# Shaping a minibinder against the sigma factor SigG

Our site centres on a phenylalanine that projects from a helix near the end of the target, within reach of two binder helices. The target is the ECF RNA polymerase sigma factor SigG from Bacteroidota, possibly just one domain of it, and our design is a 78-residue minibinder. Nothing here is measured in a lab: structures and outcomes alike are computed.

Here is the target: MSKLEETFLGALEQNQQRLIRICSVYAKDAEDRKDLFQEVLVTIWQSMPSFQGKSSIGTWMYRITLNVCLGLQSRATKHRSRFIHMDSEAIGNIGGGDRVPEPHPRLDGLRSCIDKLNDADKAIIMLYLEELPYKDISDITGLSENNVAVKVMRIKTRLFNCLK

And here is the starting binder: DELDEEIKDLAEAAFDEVEKLIEEGKYSEEKIKRWKNIAIDLALRAFFLPGQSEEEKEEIKEEAEEFLEFLREERKKQ

Predicted structure:
């Protein structure tokens, strides 16, 4: 196994759940989520030789994931991913799919409220929930740290009012 | 899965308690803003539970329990 492959697999092992959660926010359904995550994996792999270590590899992977989900660089890569045979771990570790849960009127509506956020606000709130420092969120989004903090508060207020 | 449902129940109850506090109209806007902020954080974390470790879920549960207890104590003081 090459040194590059070892670095990629190690970083993926440490970060893949977080990347999948980001994909789930932008995806329309489970199949779209799988397609997005597959494209993310391909894009990260193809970009590994260009990684310069200016940020942690995790933060760098978040940047790529958001670029893919926002469609900034993904159209050609998405087409290519149809031909890549990768054993993507299905994140089917969502237990209890057969049980009928009790209703949660507020939480049941949260997906619809998140869907109303624009793509930039979705990115900000997801990076915040992954507990990235505002400095890292600032680097990924291009916003100042103060603008990140203001946006996080505005997004939370909007979500609260949407769930009310 | 059962832990997930407990956390969702707690997050929902905390949201409901914050709304009751808002309706009472006895609290500063600064306190209400802070409580809304915490309630929505818990709701978001409860929504994205799949893929988190049992340890992470236990932390969320404890935070939700503490917040819910705090809100109920605040209502008793008033």
């Amino acid at each position: 196994m090459s040194k590059l492959e070892e670095t990629f697999l190690g970083a993926l092992e440490q970060n893949q759940q977080r990347l999948i959660r980001i994909c789930s926010v932008y995806a329309k359904d489970a199949e779209d989520r799988k397609d997005l995550f597959q494209e993310v994996l391909v894009t990260i792999w193809q970009s590994m030789p260009s990684f310069q270590g200016k940020s942690s590899i995790g933060t760098w992977m978040y940047r790529i994931t958001l670029n893919v989900c926002l469609g900034l660089q993904s159209r050609a890569t998405k087409h290519r991913s149809r031909f890549i045979h990768m054993d993507s771990e299905a994140i089917g570790n969502i237990g209890g799919g057969d049980r009928v849960p009790e209703p949660h009127p507020r939480l049941d509506g949260l997906r619809s409220c998140i869907d109303k956020l624009n793509d930039a606000d979705k990115a900000i709130i997801m990076l915040y929930l992954e507990e990235l420092p505002y400095k890292d969120i600032s680097d990924i989004t291009g916003l100042s740290e103060n603008n990140v903090a203001v946006k996080v508060m505005r997004i939370k207020t909007r979500l609260f009012n949407c769930l009310k | 899965d059962e832990l997930d449902e407990e956390i969702k129940d707690l997050a929902e109850a905390a949201f409901d308690e914050v709304e009751k506090l808002i309706e009472e109209g006895k609290y500063s806007e600064e306190k209400i803003k802070r409580w809304k902020n915490i309630a929505i954080d818990l709701a978001l974390r409860a929504f994205f539970l799949p893929g988190q470790s049992e340890e992470e879920k236990e932390e969320i549960k404890e935070e939700a329990e503490e917040f819910l207890e705090f809100l109920r104590e605040e209502r008793k003081k008033q």

The binder's first helix lies against target H104, R106, L107 and that phenylalanine, F160. Its second helix crosses target K156 and several leucines, and the following loop reaches target R21. Each variant is made from, and compared with, the best design so far, which we'll call the working design. Changes carry forward only when I say so.

Variant 1. We begin with R45Q, in the second helix, where the arginine only grazes target L129 and E131. Our model estimates that binding is about unchanged. The glutamine still brushes L129, so the charge at this peripheral position probably contributes little.

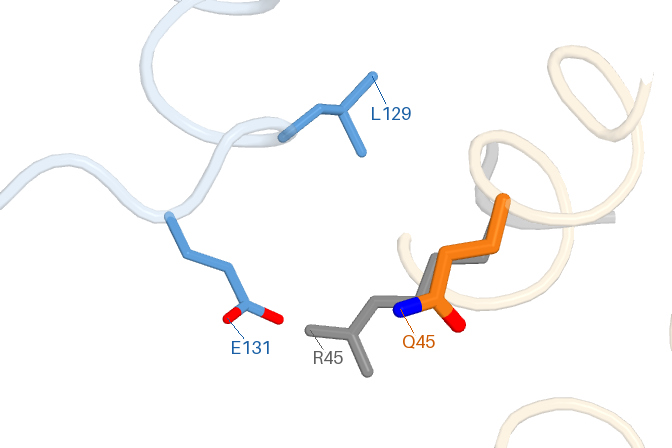
R45Q beside target L129 and E131, with the old side chain in gray, the new one in orange and target residues in blue. The close-ups each come from a single predicted structure, whose polar contacts are dashed; the text follows the consensus of the predictions, so the two can differ.

Variant 2. N37G removes a second-helix asparagine that rests on target M153 and hydrogen-bonds to target K156. Looking at this change, the predicted binding verdict is neutral. Glycine hardly reaches K156, which suggests that the asparagine's contacts are dispensable.

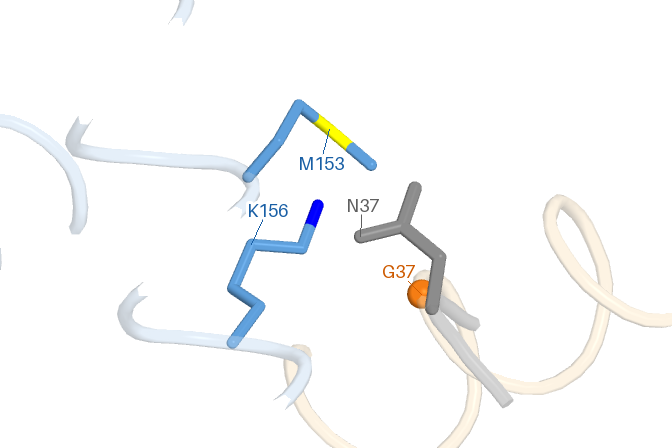
N37G with target M153 and K156.

Variant 3. Now E12K, F15M and I40K arrive together. In the first helix, E12 lies against target H104 and R106 and hydrogen-bonds to the backbone of R106 and L107, while binder F15 meets target R106, F160 and L163. In the second, I40 sits against target K156, L159 and F160. As far as predicted binding goes, the combination is severely detrimental. The binder can no longer be placed reliably, so we have no new contacts to read. Both lysines would land near positive target residues, a plausible source of trouble, but we cannot apportion blame.

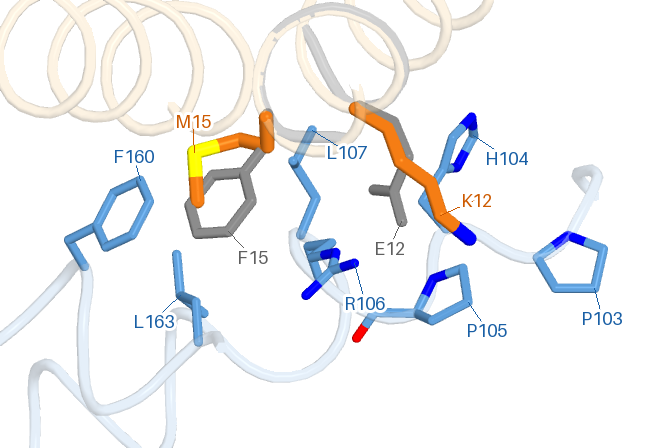
E12K and F15M laid onto the earlier design's pose, with target P103 through L107, F160 and L163.

Variant 4. Take E12K alone, replacing the glutamate that holds the target backbone at R106 and L107. Given this change, predicted binding drops. The lysine still touches R106, but the backbone hydrogen bonds disappear, and binder K8 and D9 lose their hold on target H104. A positive charge beside R106 probably unsettles this whole stretch. The loss is smaller than in variant 3, so the other changes there likely added harm.

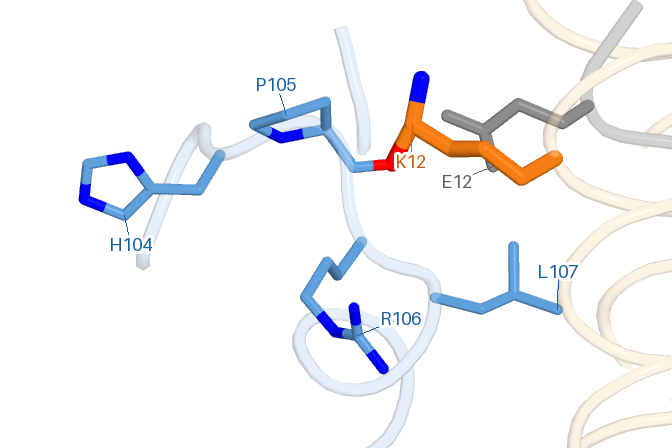
E12K with target H104, P105, R106 and L107.

Variant 5. N37R returns us to the asparagine next to target M153 and K156. Our model estimates that it diminishes binding. The arginine lies against K156, bringing like charges together. Since glycine was tolerated here, repulsion is a likelier explanation than the missing asparagine.

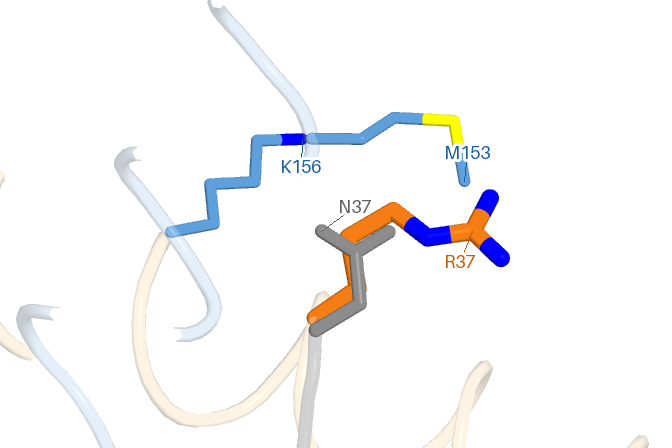
N37R with target M153 and K156.

Variant 6. Q52R takes us to the binder's loop, where the glutamine just skims target R21. Looking at this change, the computed binding verdict is favorable, and it joins the working design. The arginine rests against R21 and forms a salt bridge with target E130. Here too like charges meet, but a positive side chain with an acidic neighbor apparently gains more than it pays.

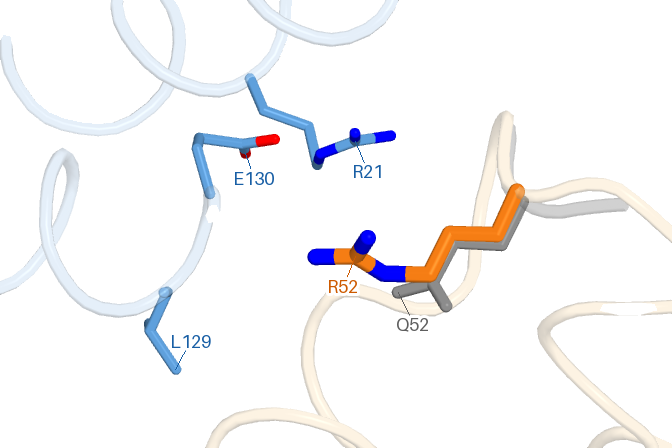
Q52R with target R21, L129 and E130.

Variant 7. Next come E5T, D9N and N37D. In the first helix, E5 touches target P101 and D9 hydrogen-bonds to target H104; binder N37 still meets target M153 and K156. As far as modelled binding goes, the set is neutral. The threonine makes only glancing contact, N9 keeps the hydrogen bond, and D37 forms a salt bridge with K156 while leaving M153. Small gains and losses may cancel.

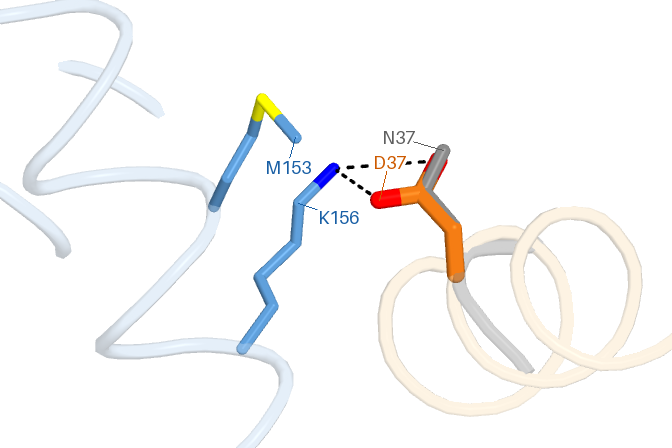
N37D with target M153 and K156.

Variant 8. E12M, D16E and R52K alter the backbone-binding glutamate, a first-helix aspartate paired with target R106, and the loop arginine paired with target E130. Given these changes, expected binding stays level. Methionine settles against target H104, R106 and L107 without the hydrogen bonds, and both salt bridges go. Perhaps nonpolar packing compensates at position 12, while lysine preserves a useful charge at 52, though it sits near target R21. The bridge to E130 itself appears optional in this combination.

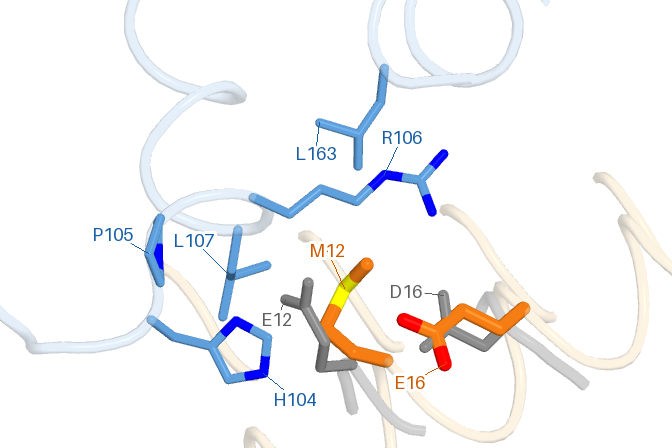
E12M and D16E with target H104 through L107 and L163.

Variant 9. K36Q replaces a second-helix lysine that leans on target F160. Our model estimates no real change in binding. Glutamine leans on the same ring, so the contact probably depends on the side chain's carbons more than its charge.

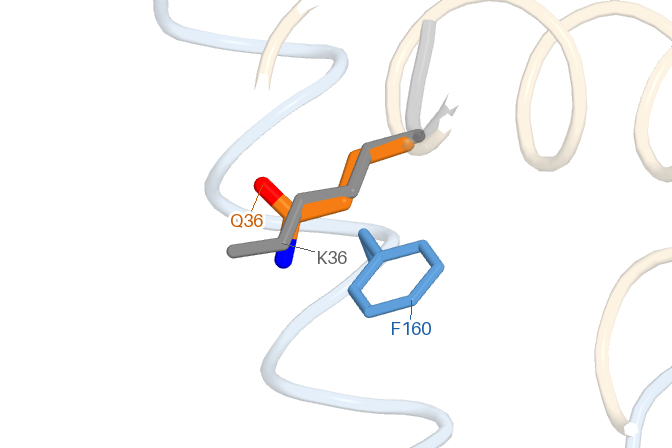
K36Q with target F160.

Variant 10. Consider Y27T, K36M and F47E. Binder Y27 sits in a loop with no lasting target contact, K36 touches target F160, and F47, ending the second helix, lies on target L110 and R111. For this set, the predicted binding verdict is neutral. Threonine stays out of the interface and methionine keeps F160, although binder I40 loses it. The glutamate retains both neighbors and adds a salt bridge to R111, which may make up for the lost ring.

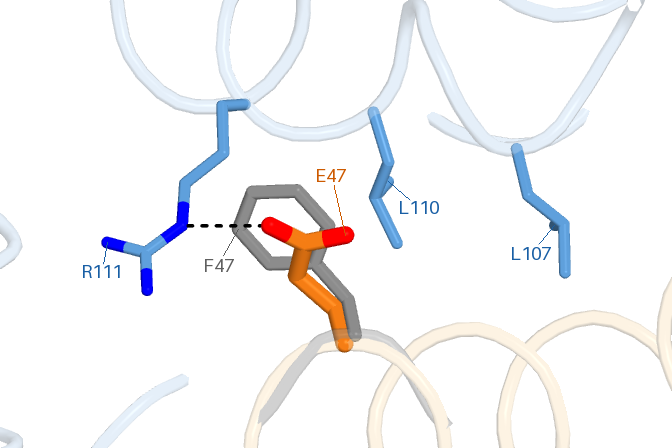
F47E with target L107, L110 and R111.

Variant 11. F48P changes a loop phenylalanine nestled among target R21, V25, I114, M126 and L129. As far as predicted binding goes, it is detrimental. Proline makes no sustained contact, and binder P50 loses its backbone hydrogen bond to R21. The likely cost is a vacated, largely hydrophobic pocket, perhaps compounded by a reshaped loop.

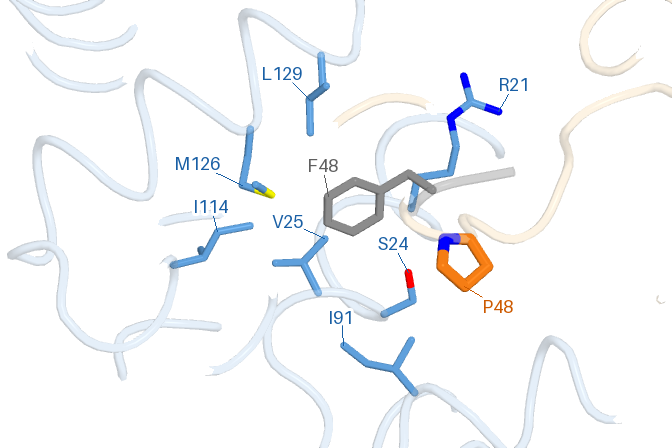
F48P with target R21, S24, V25, I114, M126 and L129.

Variant 12. I40Y puts an aromatic ring where isoleucine fits against target K156, L159 and F160. With this change, computed binding drops steeply. Tyrosine contacts target F160 and L163, while binder F15, V18 and I22 all lose F160. New polar contacts elsewhere do not rescue it. The larger side chain seems to crowd the first helix away from the target's ring.

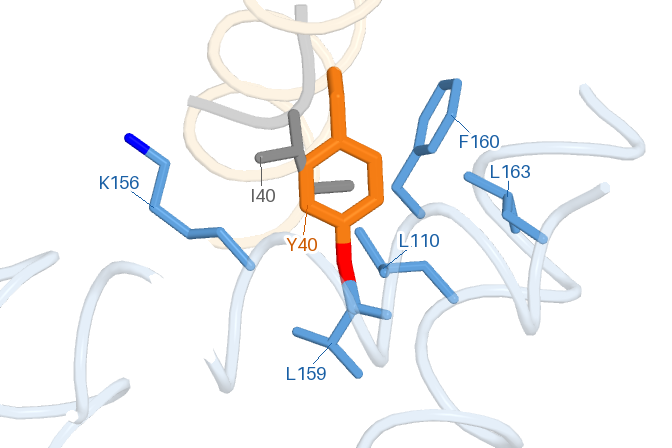
I40Y with target L110, K156, L159, F160 and L163.

Variant 13. Here we have K36Y, D41R and R52D. Binder K36 rests on target F160; D41, in the second helix, hydrogen-bonds to target Y128 and pairs with target K156; and R52 meets target R21 and E130. Our model estimates greatly diminished binding and finds no dependable arrangement for the complex. The charge reversals could set R41 against K156 and D52 against E130, and the tyrosine could crowd F160, but none is tested alone.

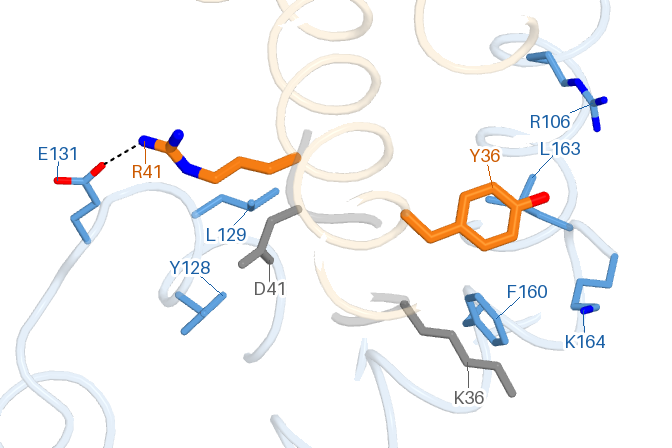
D41R and K36Y with target residues including Y128, L129, E131 and F160.

Variant 14. E19N alters a first-helix glutamate that forms a salt bridge with target R106 and touches target K164. Looking at this change, the modelled binding verdict is neutral. Asparagine only brushes those residues and target F160, while binder F15 picks up K164. This salt bridge seems expendable, as bridges exposed to water often are.

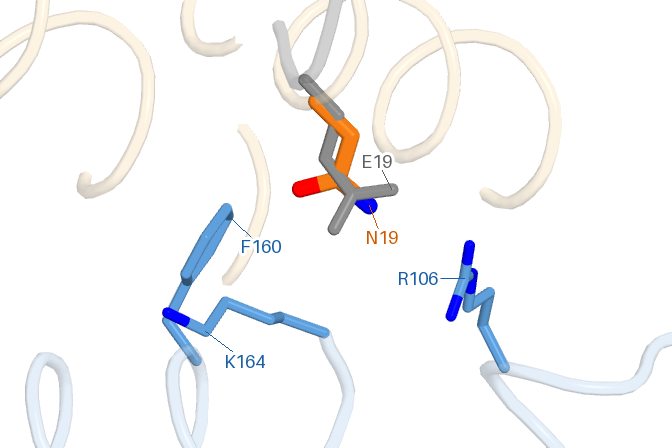
E19N with target R106, F160 and K164.

Variant 15. K8H swaps a first-helix lysine lying across target H104 and L107. As far as expected binding goes, it is neutral. Histidine covers the same residues, suggesting that either shape serves.

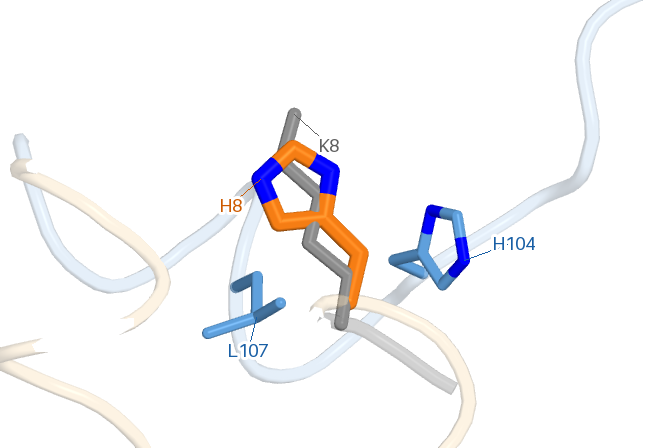
K8H with target H104 and L107.

Variant 16. Now take F15Y, E19R and G51V. Binder F15 sits among target R106, F160 and L163, E19 pairs with target R106, and G51, in the loop, grazes target Q17 and R21. Given these changes, predicted binding falls sharply. Yet Y15 and R19 both hydrogen-bond to the target backbone at F160 and L163, and the valine reaches R21. Against that, R19 brings its charge near R106, binder E12 loses its hydrogen bond to target L107, and binder P50 loses its own to R21. These disturbances may outweigh the new bonds, though we cannot single out one change.

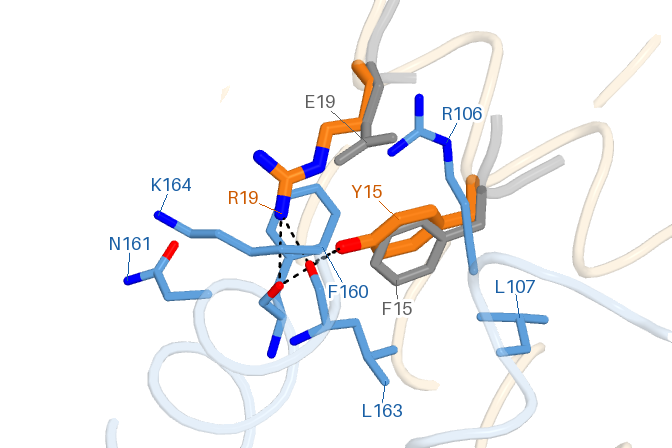
F15Y and E19R with target R106, L107, F160, N161, L163 and K164.

Variant 17. D16E, N37H and P50E change the aspartate paired with target R106, the asparagine beside target M153 and K156, and a loop proline whose backbone bonds to target R21. Looking at this set, the predicted binding verdict is favorable, and all three enter the working design. Histidine lies against M153 and K156 and hydrogen-bonds to target T157 and the M153 backbone. Binder E50 keeps the backbone bond and adds a salt bridge to target R33, while E16 nearly lets go of R106. The new contacts at 37 and 50 are plausible causes, but neither is isolated.

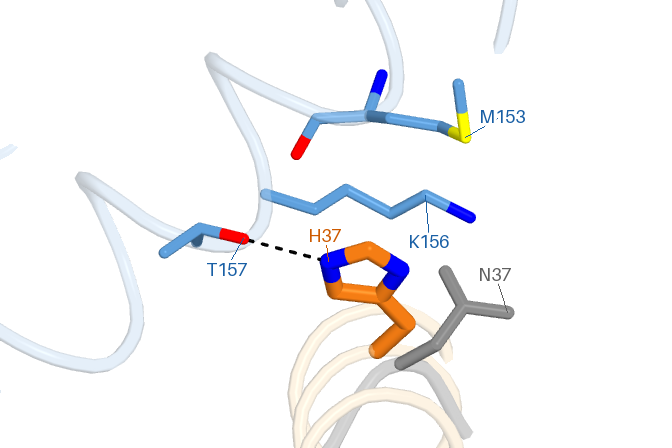
N37H with target M153, K156 and T157.

Variant 18. F47E now comes alone, replacing the ring that lies on target L110 and R111. As far as computed binding goes, it is neutral, and the working design keeps its phenylalanine. Glutamate again holds both neighbors and pairs with R111, while binder L44 loses target L159. Charge pairing and aromatic packing look roughly interchangeable here.

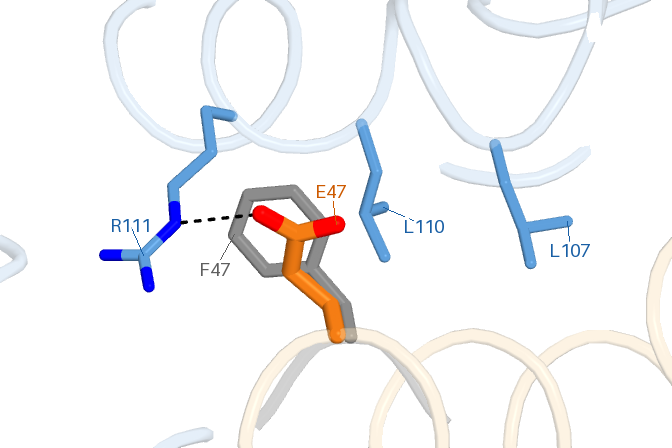
F47E beside target L107, L110 and R111.

The best design overall is therefore variant 17, which carries D16E, N37H, P50E and Q52R. Its interface is confidently modelled, and its predicted binding is far better than that of the starting binder.

Here is its sequence: DELDEEIKDLAEAAFEEVEKLIEEGKYSEEKIKRWKHIAIDLALRAFFLEGRSEEEKEEIKEEAEEFLEFLREERKKQ

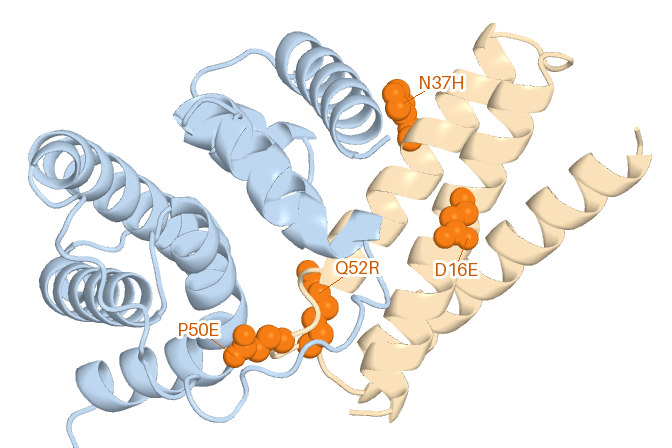
The whole final complex, with the target in pale blue, the binder in pale orange and side chains that differ from the start as orange spheres.

So what does this target want? The predictions favor a close hydrophobic fit around target F160, supplied by binder F15, V18, I22 and I40, with L44 on the neighboring target leucines. Position 40 does best with its compact aliphatic side chain, and position 48 with its large ring in the pocket by target V25 and M126.

Around that core, the predictions favor acidic or neutral partners for target R106 and K156. Binder position 12 suits glutamate, with methionine tolerated in combination, and D41 pairs with K156, though it is never changed alone. Histidine at 37 and glutamate at 50 are favored as part of a set, and arginine at 52, near target E130, is favored on its own. Binder positions 8, 36, 45 and 47 allow some latitude.

What the predictions discourage is extra bulk at 40, proline at 48, and positive charge at 12 or 37, and possibly at 19 or 41. They favor new polar contacts that leave the hydrophobic fit intact.